# Mutations in a minibinder against a Streptomyces STAS domain-containing protein

Target, a STAS domain-containing protein from Streptomyces (possibly one domain of it): MLLVTHRSDRAVVIALRGEVDLESVEPLRLALDREARQGGVPVVLDLSAVGFADTAMINVLLRARPGLGDRLRLAAPSALVMRLLRVLSLDEVFTIRAGRAACLDV

Starting design, a 93-residue minibinder: MSKEELRRKLREWKEELPAYLNKNEEEIPEELMKGVALLFDARQSVYEEGKFPVEKIEGFFKKLEKLRGEYPEIYDELKNDKDKLVKIIKENS

This is the structural model for those sequences.
């Protein structure tokens, strides 16, 4: 799993590539922790290049919500991730949009 | 078993499941997808704590048996994945 952070005056974009599971999720957890401590702009998690993600990723996102609140936004989650969010009753808990730009228009 | 061996078995268990789910996610009924979520949570608990209550897994999958008639291929695949994970959990207890 690769994680790249892009910072600007308007947002922090965290782009993920590959598979996000319990063995690869820690860099994401650390990145979200770091952004929660810094405050400020929206944090957009770009999932467009994520080939697989499971409940390990969702659990990290849930644990990040107290620190990030409405700053945390999910861009382009896969159909599988959306199915998991819906069955866990979390699809209305997160701000979810089709892409990075849409996450900034909320 | 050792922590390293447990992690290897949990990784091997997971290797085929992502391909199946990604190909079939629209065809999986919501109740069976809840079973998928339970198996992922169980794997995480076993990875982190070495255990998960097997009776919770078996009890939930017993409720899913009613769906086999309508979704035989999906149910049988998921039950096979469940059985393999339960075996790993029992071997570590």
């Amino acid at each position: 799993m690769l994680l790249v952070t892009h910072r600007s005056d308007r947002a922090v974009v965290i782009a993920l590539r590959g598979e996000v599971d319990l063995e690869s999720v820690e860099p994401l957890r650390l990145a979200l922790d770091r952004e929660a401590r810094q405050g400020g702009v929206p944090v957009v998690l770009d999932l467009s290049a994520v080939g697989f993600a499971d409940t390990a990723m969702i659990n990290v996102l849930l644990r990040a919500r107290p620190g990030l609140g409405d700053r945390l936004r999910l861009a382009a989650p896969s159909a599988l991730v959306m199915r998991l969010l819906r069955v866990l009753s979390l699809d209305e808990v997160f701000t979810i949009r089709a892409g990075r730009a849409a996450c900034l228009d909320v | 078993m050792s922590k390293e061996e447990l992690r290897r078995k949990l990784r091997e268990w997971k290797e085929e499941l992502p391909a199946y789910l990604n190909k079939n996610e629209e065809e999986i009924p919501e109740e069976l997808m809840k079973g998928v979520a339970l198996l992922f949570d169980a794997r995480q608990s076993v990875y982190e704590e070495g255990k998960f209550p097997v009776e919770k897994i078996e009890g939930f999958f017993k409720k899913l048996e009613k769906l086999r008639g309508e979704y035989p291929e999906i149910y049988d695949e998921l039950k096979n994945d469940k059985d393999k994970l339960v075996k790993i959990i029992k071997e570590n207890s």

The site on the target combined loops and helices. The loops carried the acidic Glu19, Asp21, Glu23 and Asp54 alongside the hydrophobic Leu22 and Phe52. The helices contributed Thr55, Ala56 and Asn59, as well as a stretch where Ala79, Leu80, Leu84, Val87 and Leu88 lay beside the basic Arg83 and Arg86. The binder faced this surface with its first two helices.

Each step was made from the best design so far and compared with it. All structures and all effects on binding described here were computed, not measured.

Step 1. Glu26→Tyr replaced a residue in binder helix 1 that only grazed target Arg83. The mutation was predicted to be strongly deleterious, and the variant could not be placed reliably on the target. A bulky ring may have suited the surroundings of that arginine less well than a carboxylate, but so slight a contact did not explain the size of the loss.

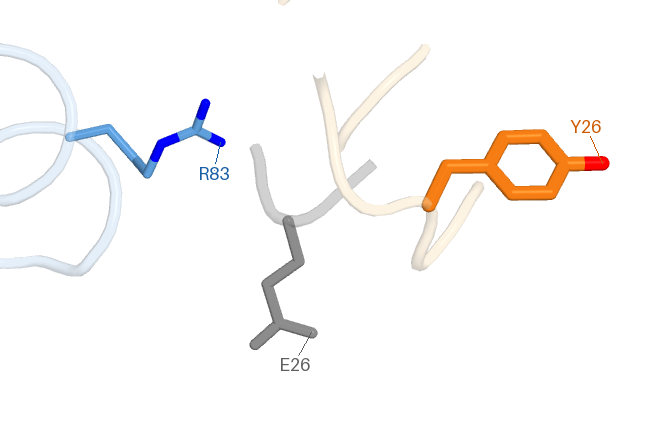
Glu26→Tyr, laid onto the earlier design's pose, with the old side chain in gray, the new one in orange and target Arg83 in blue. The close-ups each come from a single predicted structure, whose polar contacts are dashed; the text goes by what most predictions agree on, which may be fewer bonds.

Step 2. Phe40→Asn changed a helix 2 residue whose ring lay against target Phe52, Asp54, Thr55 and Leu84. The result was a large predicted loss, with no dependable binding mode. A small polar amide probably could not fill the space between the target's hydrophobic Phe52 and Leu84.

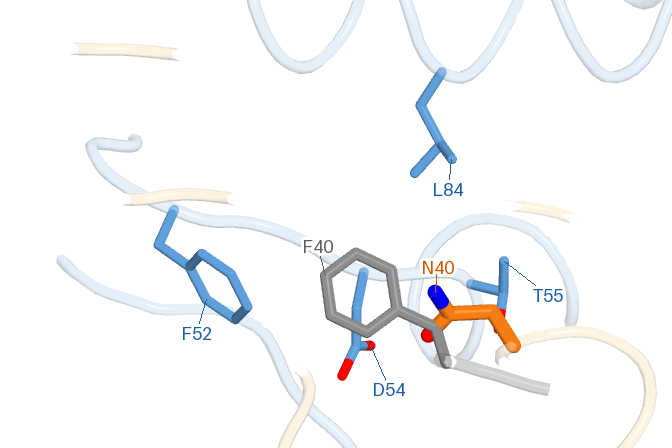
Phe40→Asn with target Phe52, Asp54, Thr55 and Leu84.

Step 3. Lys14→Glu/Pro29→Asn altered helix 1 and the following loop. Binder Lys14 had formed salt bridges with target Glu19 and Asp21 and rested against Phe52, while binder Pro29 had no lasting contact. The pair was computed to be highly unfavorable, and the complex was left poorly defined. Charge reversal beside the acidic target loop was a likely cause, although losing the proline may also have loosened the binder.

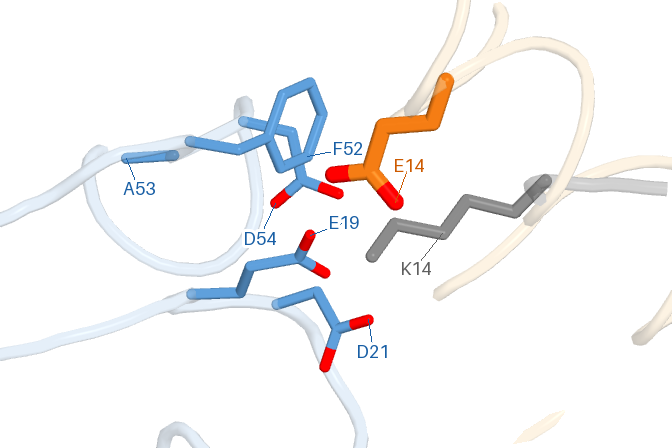
Lys14→Glu, laid onto the earlier design's pose, with target Glu19, Asp21, Phe52, Ala53 and Asp54.

Step 4. Phe40→Met/Asp41→Ile changed neighbors in helix 2. The phenylalanine had contacted target Phe52, Asp54, Thr55 and Leu84, and the aspartate had hydrogen-bonded to Thr55. Together the mutations were predicted to improve binding greatly, and both were carried forward. Binder Met40 kept the ring's partners and Ile41 settled against target Thr55, while binder Glu30 lost touch with target Val87. A flexible methionine and a branched isoleucine may have formed a better-fitting nonpolar surface, but neither was tested alone.

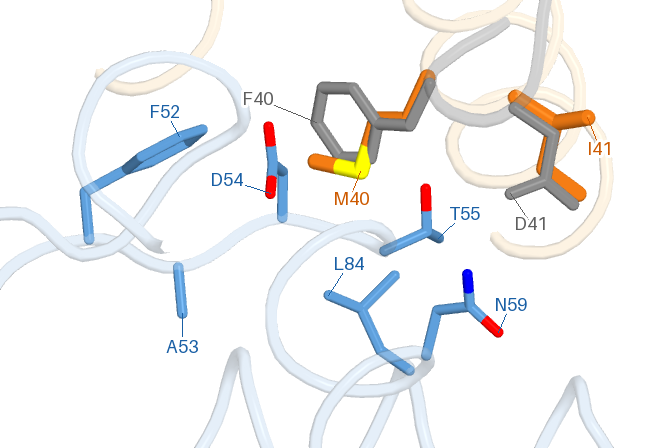
Phe40→Met/Asp41→Ile with target Phe52, Ala53, Asp54, Thr55, Asn59 and Leu84.

Step 5. Glu48→Gln removed the charge from a helix 2 residue in marginal contact with target Leu22. It was predicted to impair binding and was not kept. The glutamine made the same faint contact, so the interface offered no clear reason for the loss.

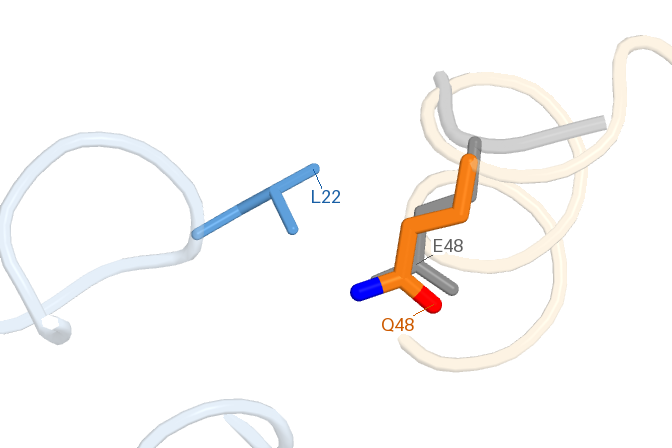
Glu48→Gln beside target Leu22.

Step 6. Met33→Gln replaced a helix 2 side chain that lay across target Arg83, Leu84 and Val87. This was computed to be strongly unfavorable, and no reliable arrangement of the complex emerged. Glutamine is close to methionine in size, which suggested that the problem was its polarity against a largely hydrophobic patch.

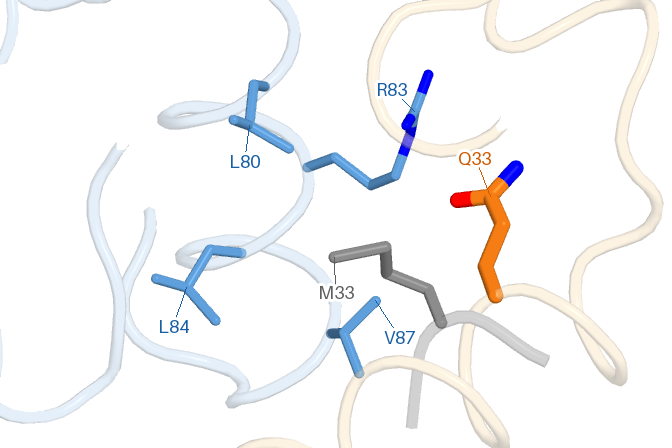
Met33→Gln with target Leu80, Arg83, Leu84 and Val87.

Step 7. Leu21→Phe enlarged a helix 1 residue that rested on target Leu80. A large loss was predicted. The phenylalanine still met target Leu80 and also reached Leu84, so wider contact did not mean a better fit. The rigid ring may have crowded a space suited to leucine.

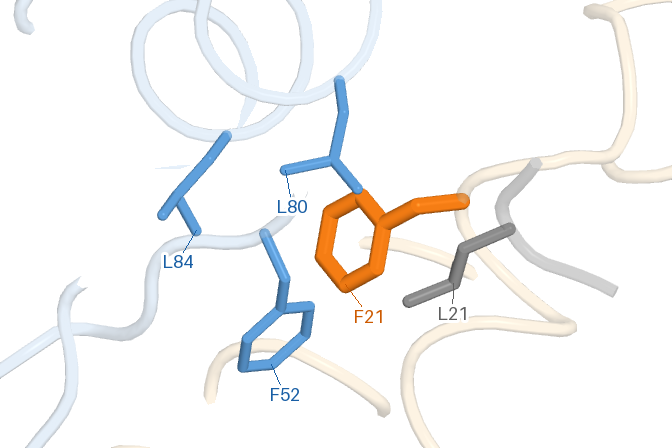
Leu21→Phe with target Phe52, Leu80 and Leu84.

Step 8. Asn24→His changed a helix 1 position with no persistent target contact. The mutation was predicted to be beneficial and became part of the best design so far. The histidine likewise made no steady contact, but binder Arg43, on helix 2, gained a salt bridge with target Glu23. The effect was presumably indirect, and the contacts did not show how it arose.

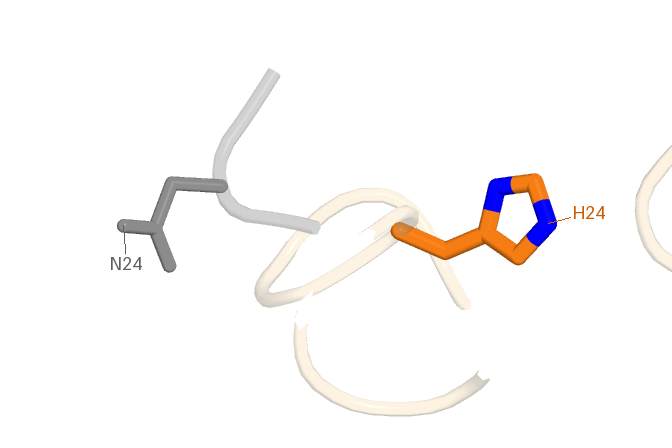
Asn24→His, with the old binder laid onto the new pose and no target residue near enough to be drawn.

Step 9. Leu17→Arg put a charge in helix 1 where leucine had leaned on target Phe52. It was predicted to be deleterious. The arginine only skimmed that ring, and binder Pro18, Leu21 and Arg43 lost their respective contacts with target Phe52, Leu80 and Glu23. Binder Glu25 gained contacts with target Ala79 and Leu80, including a hydrogen bond to the latter's backbone. Removing a hydrophobic support may have shifted helix 1.

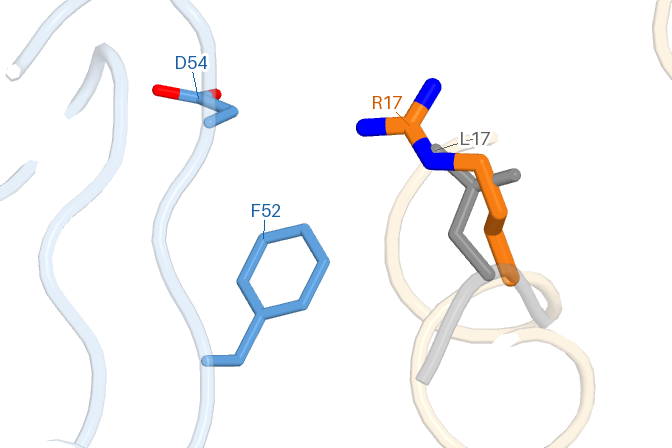
Leu17→Arg with target Phe52 and Asp54.

Step 10. Pro18→Lys replaced a proline within helix 1 that touched target Phe52. This gave a predicted gain and was carried forward. The lysine kept that contact and extended along target Glu19 to form a salt bridge. Binder Glu25 came to rest against target Ala79, Leu80 and Arg83, while binder Lys14 lay less closely against target Asp21 and binder Met33 parted from target Leu84. The added charge pairing probably helped, and removing a proline may also have steadied the helix.

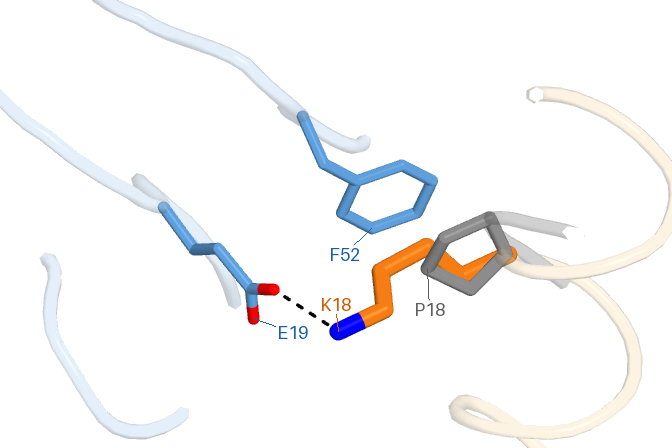
Pro18→Lys with target Glu19 and Phe52.

Step 11. Glu25→Leu/Gln44→Glu changed both interface helices. Binder Glu25 had contacted target Ala79, Leu80 and Arg83, with a salt bridge and a backbone hydrogen bond to the arginine, and binder Gln44 had touched target Leu22 and Ala56. The pair was predicted to be neutral and was not kept. The leucine preserved all but the salt bridge, and the new glutamate added a hydrogen bond to target Asn59. Binder Met33 regained target Leu84 as binder Leu21 lost target Leu80, so gains and losses may have balanced.

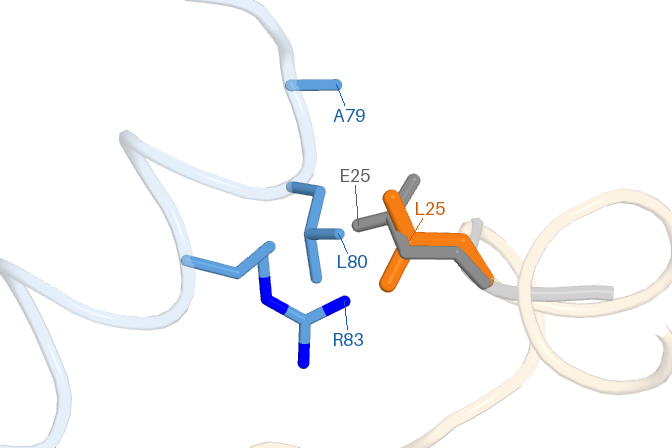
Glu25→Leu with target Ala79, Leu80 and Arg83.

Step 12. Ala37→Leu/Tyr47→Leu altered helix 2, where the alanine had lightly brushed target Thr55, Leu84, Val87 and Leu88 and the tyrosine had covered target Leu22 and Glu23. The combination was computed to be unfavorable. Binder Leu37 pressed against target Val87 and Leu88, but binder Leu47 reached only target Leu22. Binder Gln44 gained a hydrogen bond to target Thr55, and binder Glu25 lost its packing. Reduced coverage at position 47 or crowding at 37 could have been responsible.

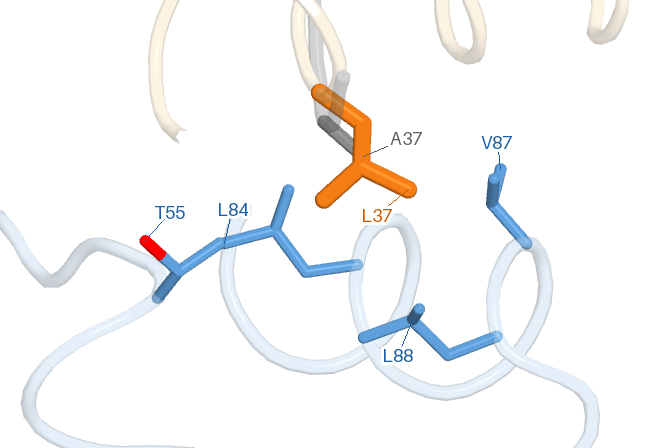
Ala37→Leu with target Thr55, Leu84, Val87 and Leu88.

Step 13. Arg11→Ser shortened a helix 1 residue that formed a salt bridge with target Glu23. Predicted binding was essentially unchanged, and the arginine was retained. The serine scarcely reached target Glu23, and binder Glu25 again lost its packing. The bridge appeared dispensable, perhaps because binder Arg43 paired with the same target glutamate.

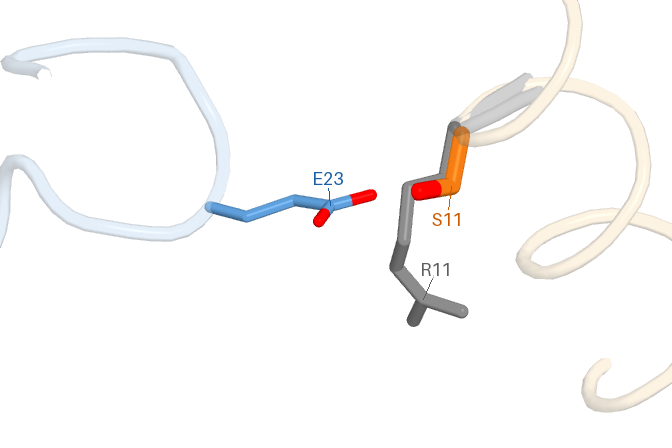
Arg11→Ser beside target Glu23.

Step 14. Lys18→Arg exchanged the helix 1 lysine that touched target Phe52 and formed a salt bridge with Glu19. The exchange was computed to be neutral, so lysine stayed. Arginine reproduced the same contacts, suggesting that either long, positive side chain suited this position.

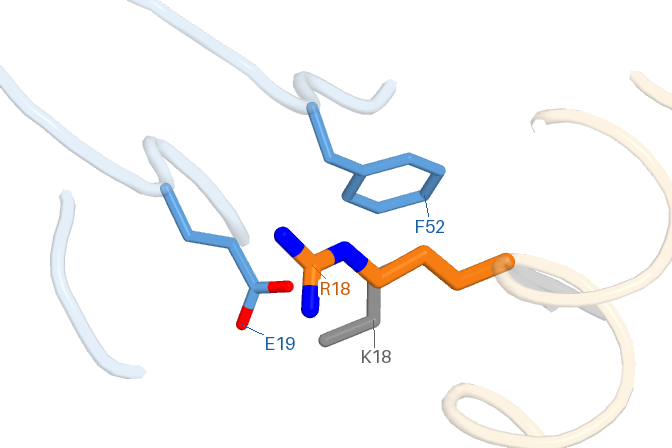
Lys18→Arg with target Glu19 and Phe52.

Step 15. Glu48→Met placed a nonpolar side chain at the helix 2 position that grazed target Leu22. Neither gain nor loss was predicted, and the mutation was set aside. The methionine found no stable partner on the target. Its tolerance argued against loss of charge as a simple explanation for step 5.

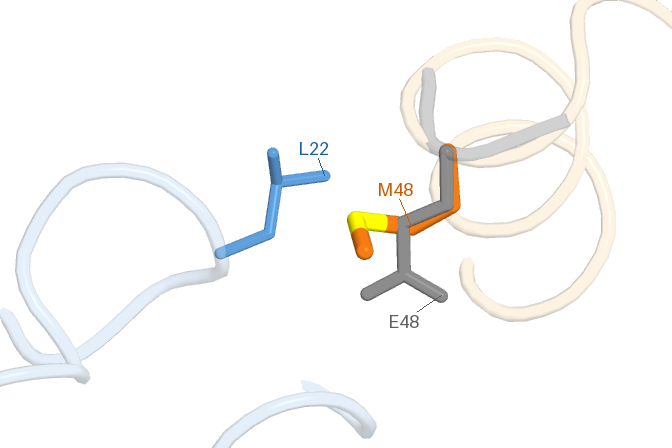
Glu48→Met beside target Leu22.

Step 16. Glu25→Met/Ala37→Val replaced the helix 1 glutamate lying against target Ala79, Leu80 and Arg83 and the helix 2 alanine just within reach of target Thr55, Leu84, Val87 and Leu88. The pair was predicted to be neutral and was not adopted. The methionine kept the packing and backbone hydrogen bond without the salt bridge, and the valine met target Val87 and Leu88. Binder Leu21 lost target Leu80, and binder Glu30 lost a salt bridge with target Arg86, possibly offsetting the new contacts.

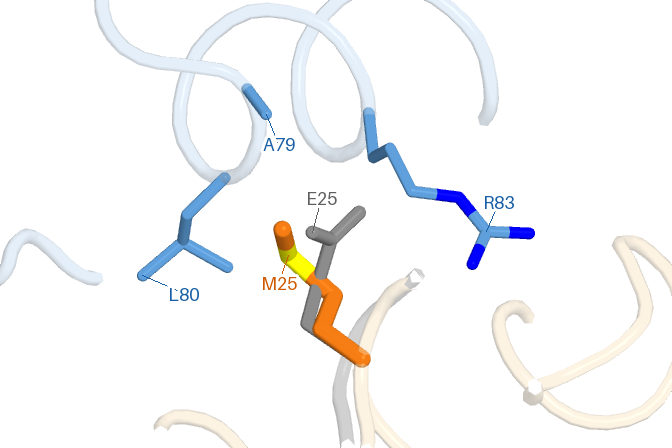
Glu25→Met with target Ala79, Leu80 and Arg83.

Step 17. Ile28→Glu/Met33→Asp introduced acids into the binder's loop and helix 2. The isoleucine had made a backbone hydrogen bond to target Arg83, and the methionine had lain against Arg83 and Val87. The pair was predicted to impair binding severely. The aspartate formed a salt bridge with target Arg83 and still touched Val87, but the new glutamate hardly reached the arginine. Binder His24 gained a backbone hydrogen bond to that arginine, while binder Glu25 lost its salt bridge and part of its packing. As in step 6, a polar residue probably substituted poorly for methionine, though the loop mutation may have contributed.

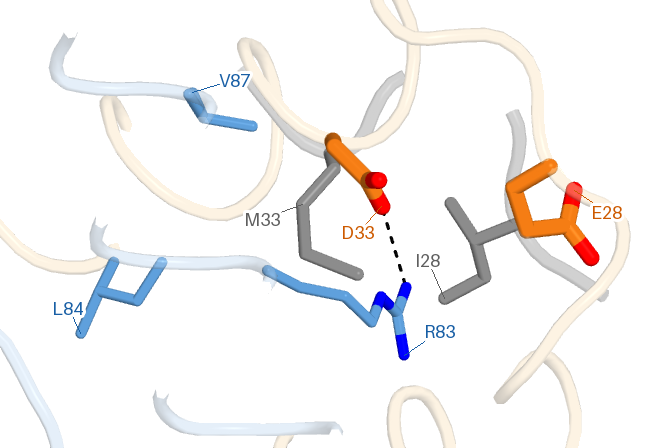
Ile28→Glu/Met33→Asp with target Arg83, Leu84 and Val87.

Step 18. Lys56→Ile changed a residue in binder helix 3 that had no sustained target contact. The computed effect was neutral, and the lysine remained. The isoleucine also stayed out of the interface, which probably explained the tolerance. Binder Glu25 lost its packing without evident cost.

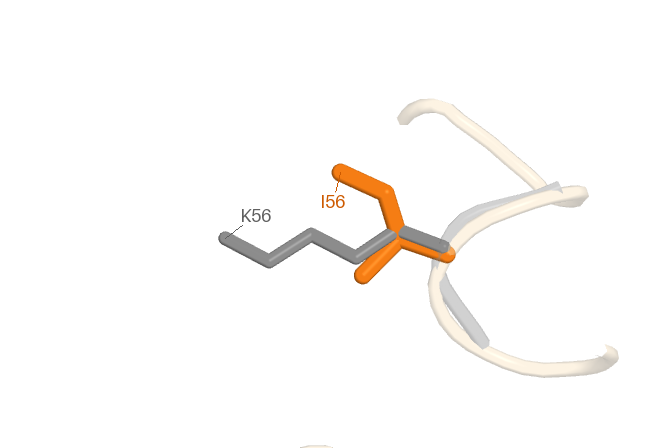
Lys56→Ile, with no target residue near enough to be drawn.

Step 19. Glu48→Lys reversed the charge of the helix 2 residue at the fringe of target Leu22. It was predicted to leave binding about the same and was not kept. The lysine made similarly slight contact, and binder Glu25 lost touch with target Ala79. Charge at position 48 thus seemed to matter little.

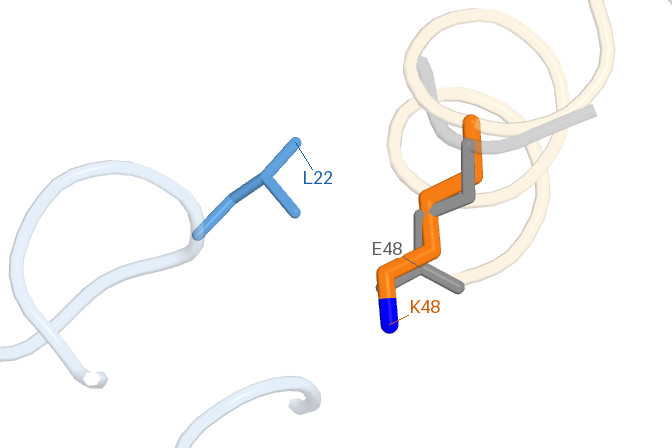
Glu48→Lys beside target Leu22.

The best design overall was that of step 10, which carried Pro18→Lys/Asn24→His/Phe40→Met/Asp41→Ile. It showed a large predicted gain over the starting design, and its interface was modelled with confidence.

Final design: MSKEELRRKLREWKEELKAYLNKHEEEIPEELMKGVALLMIARQSVYEEGKFPVEKIEGFFKKLEKLRGEYPEIYDELKNDKDKLVKIIKENS

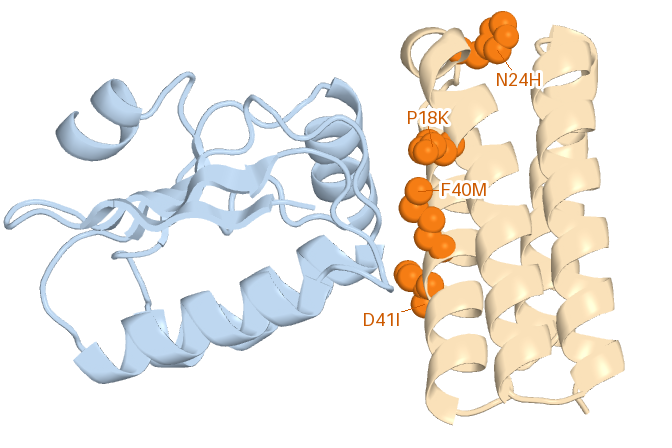
The whole final complex, with the target in pale blue, the binder in pale orange and the side chains that differ from the start as orange spheres.

Taken together, the predictions favored a binder with a well-fitted hydrophobic center. On helix 2, this meant Met40 between target Phe52 and Leu84 together with Ile41 against target Thr55, and Met33 against target Arg83 and Val87. On helix 1, it meant leucines at 17 and 21, facing target Phe52 and Leu80. Beside this center, they favored long, positive side chains toward target Glu19 and Asp21, with lysine at binder position 14 and lysine or arginine at 18. Histidine was preferred to asparagine at 24, and glutamate to tyrosine at 26, for reasons the contacts left unclear.

The predictions disfavored polar or charged residues at binder positions 17, 33 and 40, and an aromatic ring at 21. An acid at 14 and leucines at 37 and 47 also fared poorly, though only as parts of double mutations. Positions 11, 25 and 56 tolerated the substitutions tried, as did 48 apart from glutamine. An added contact or salt bridge did not by itself ensure a predicted gain, and the favored designs kept the hydrophobic center while matching the target's charges around it.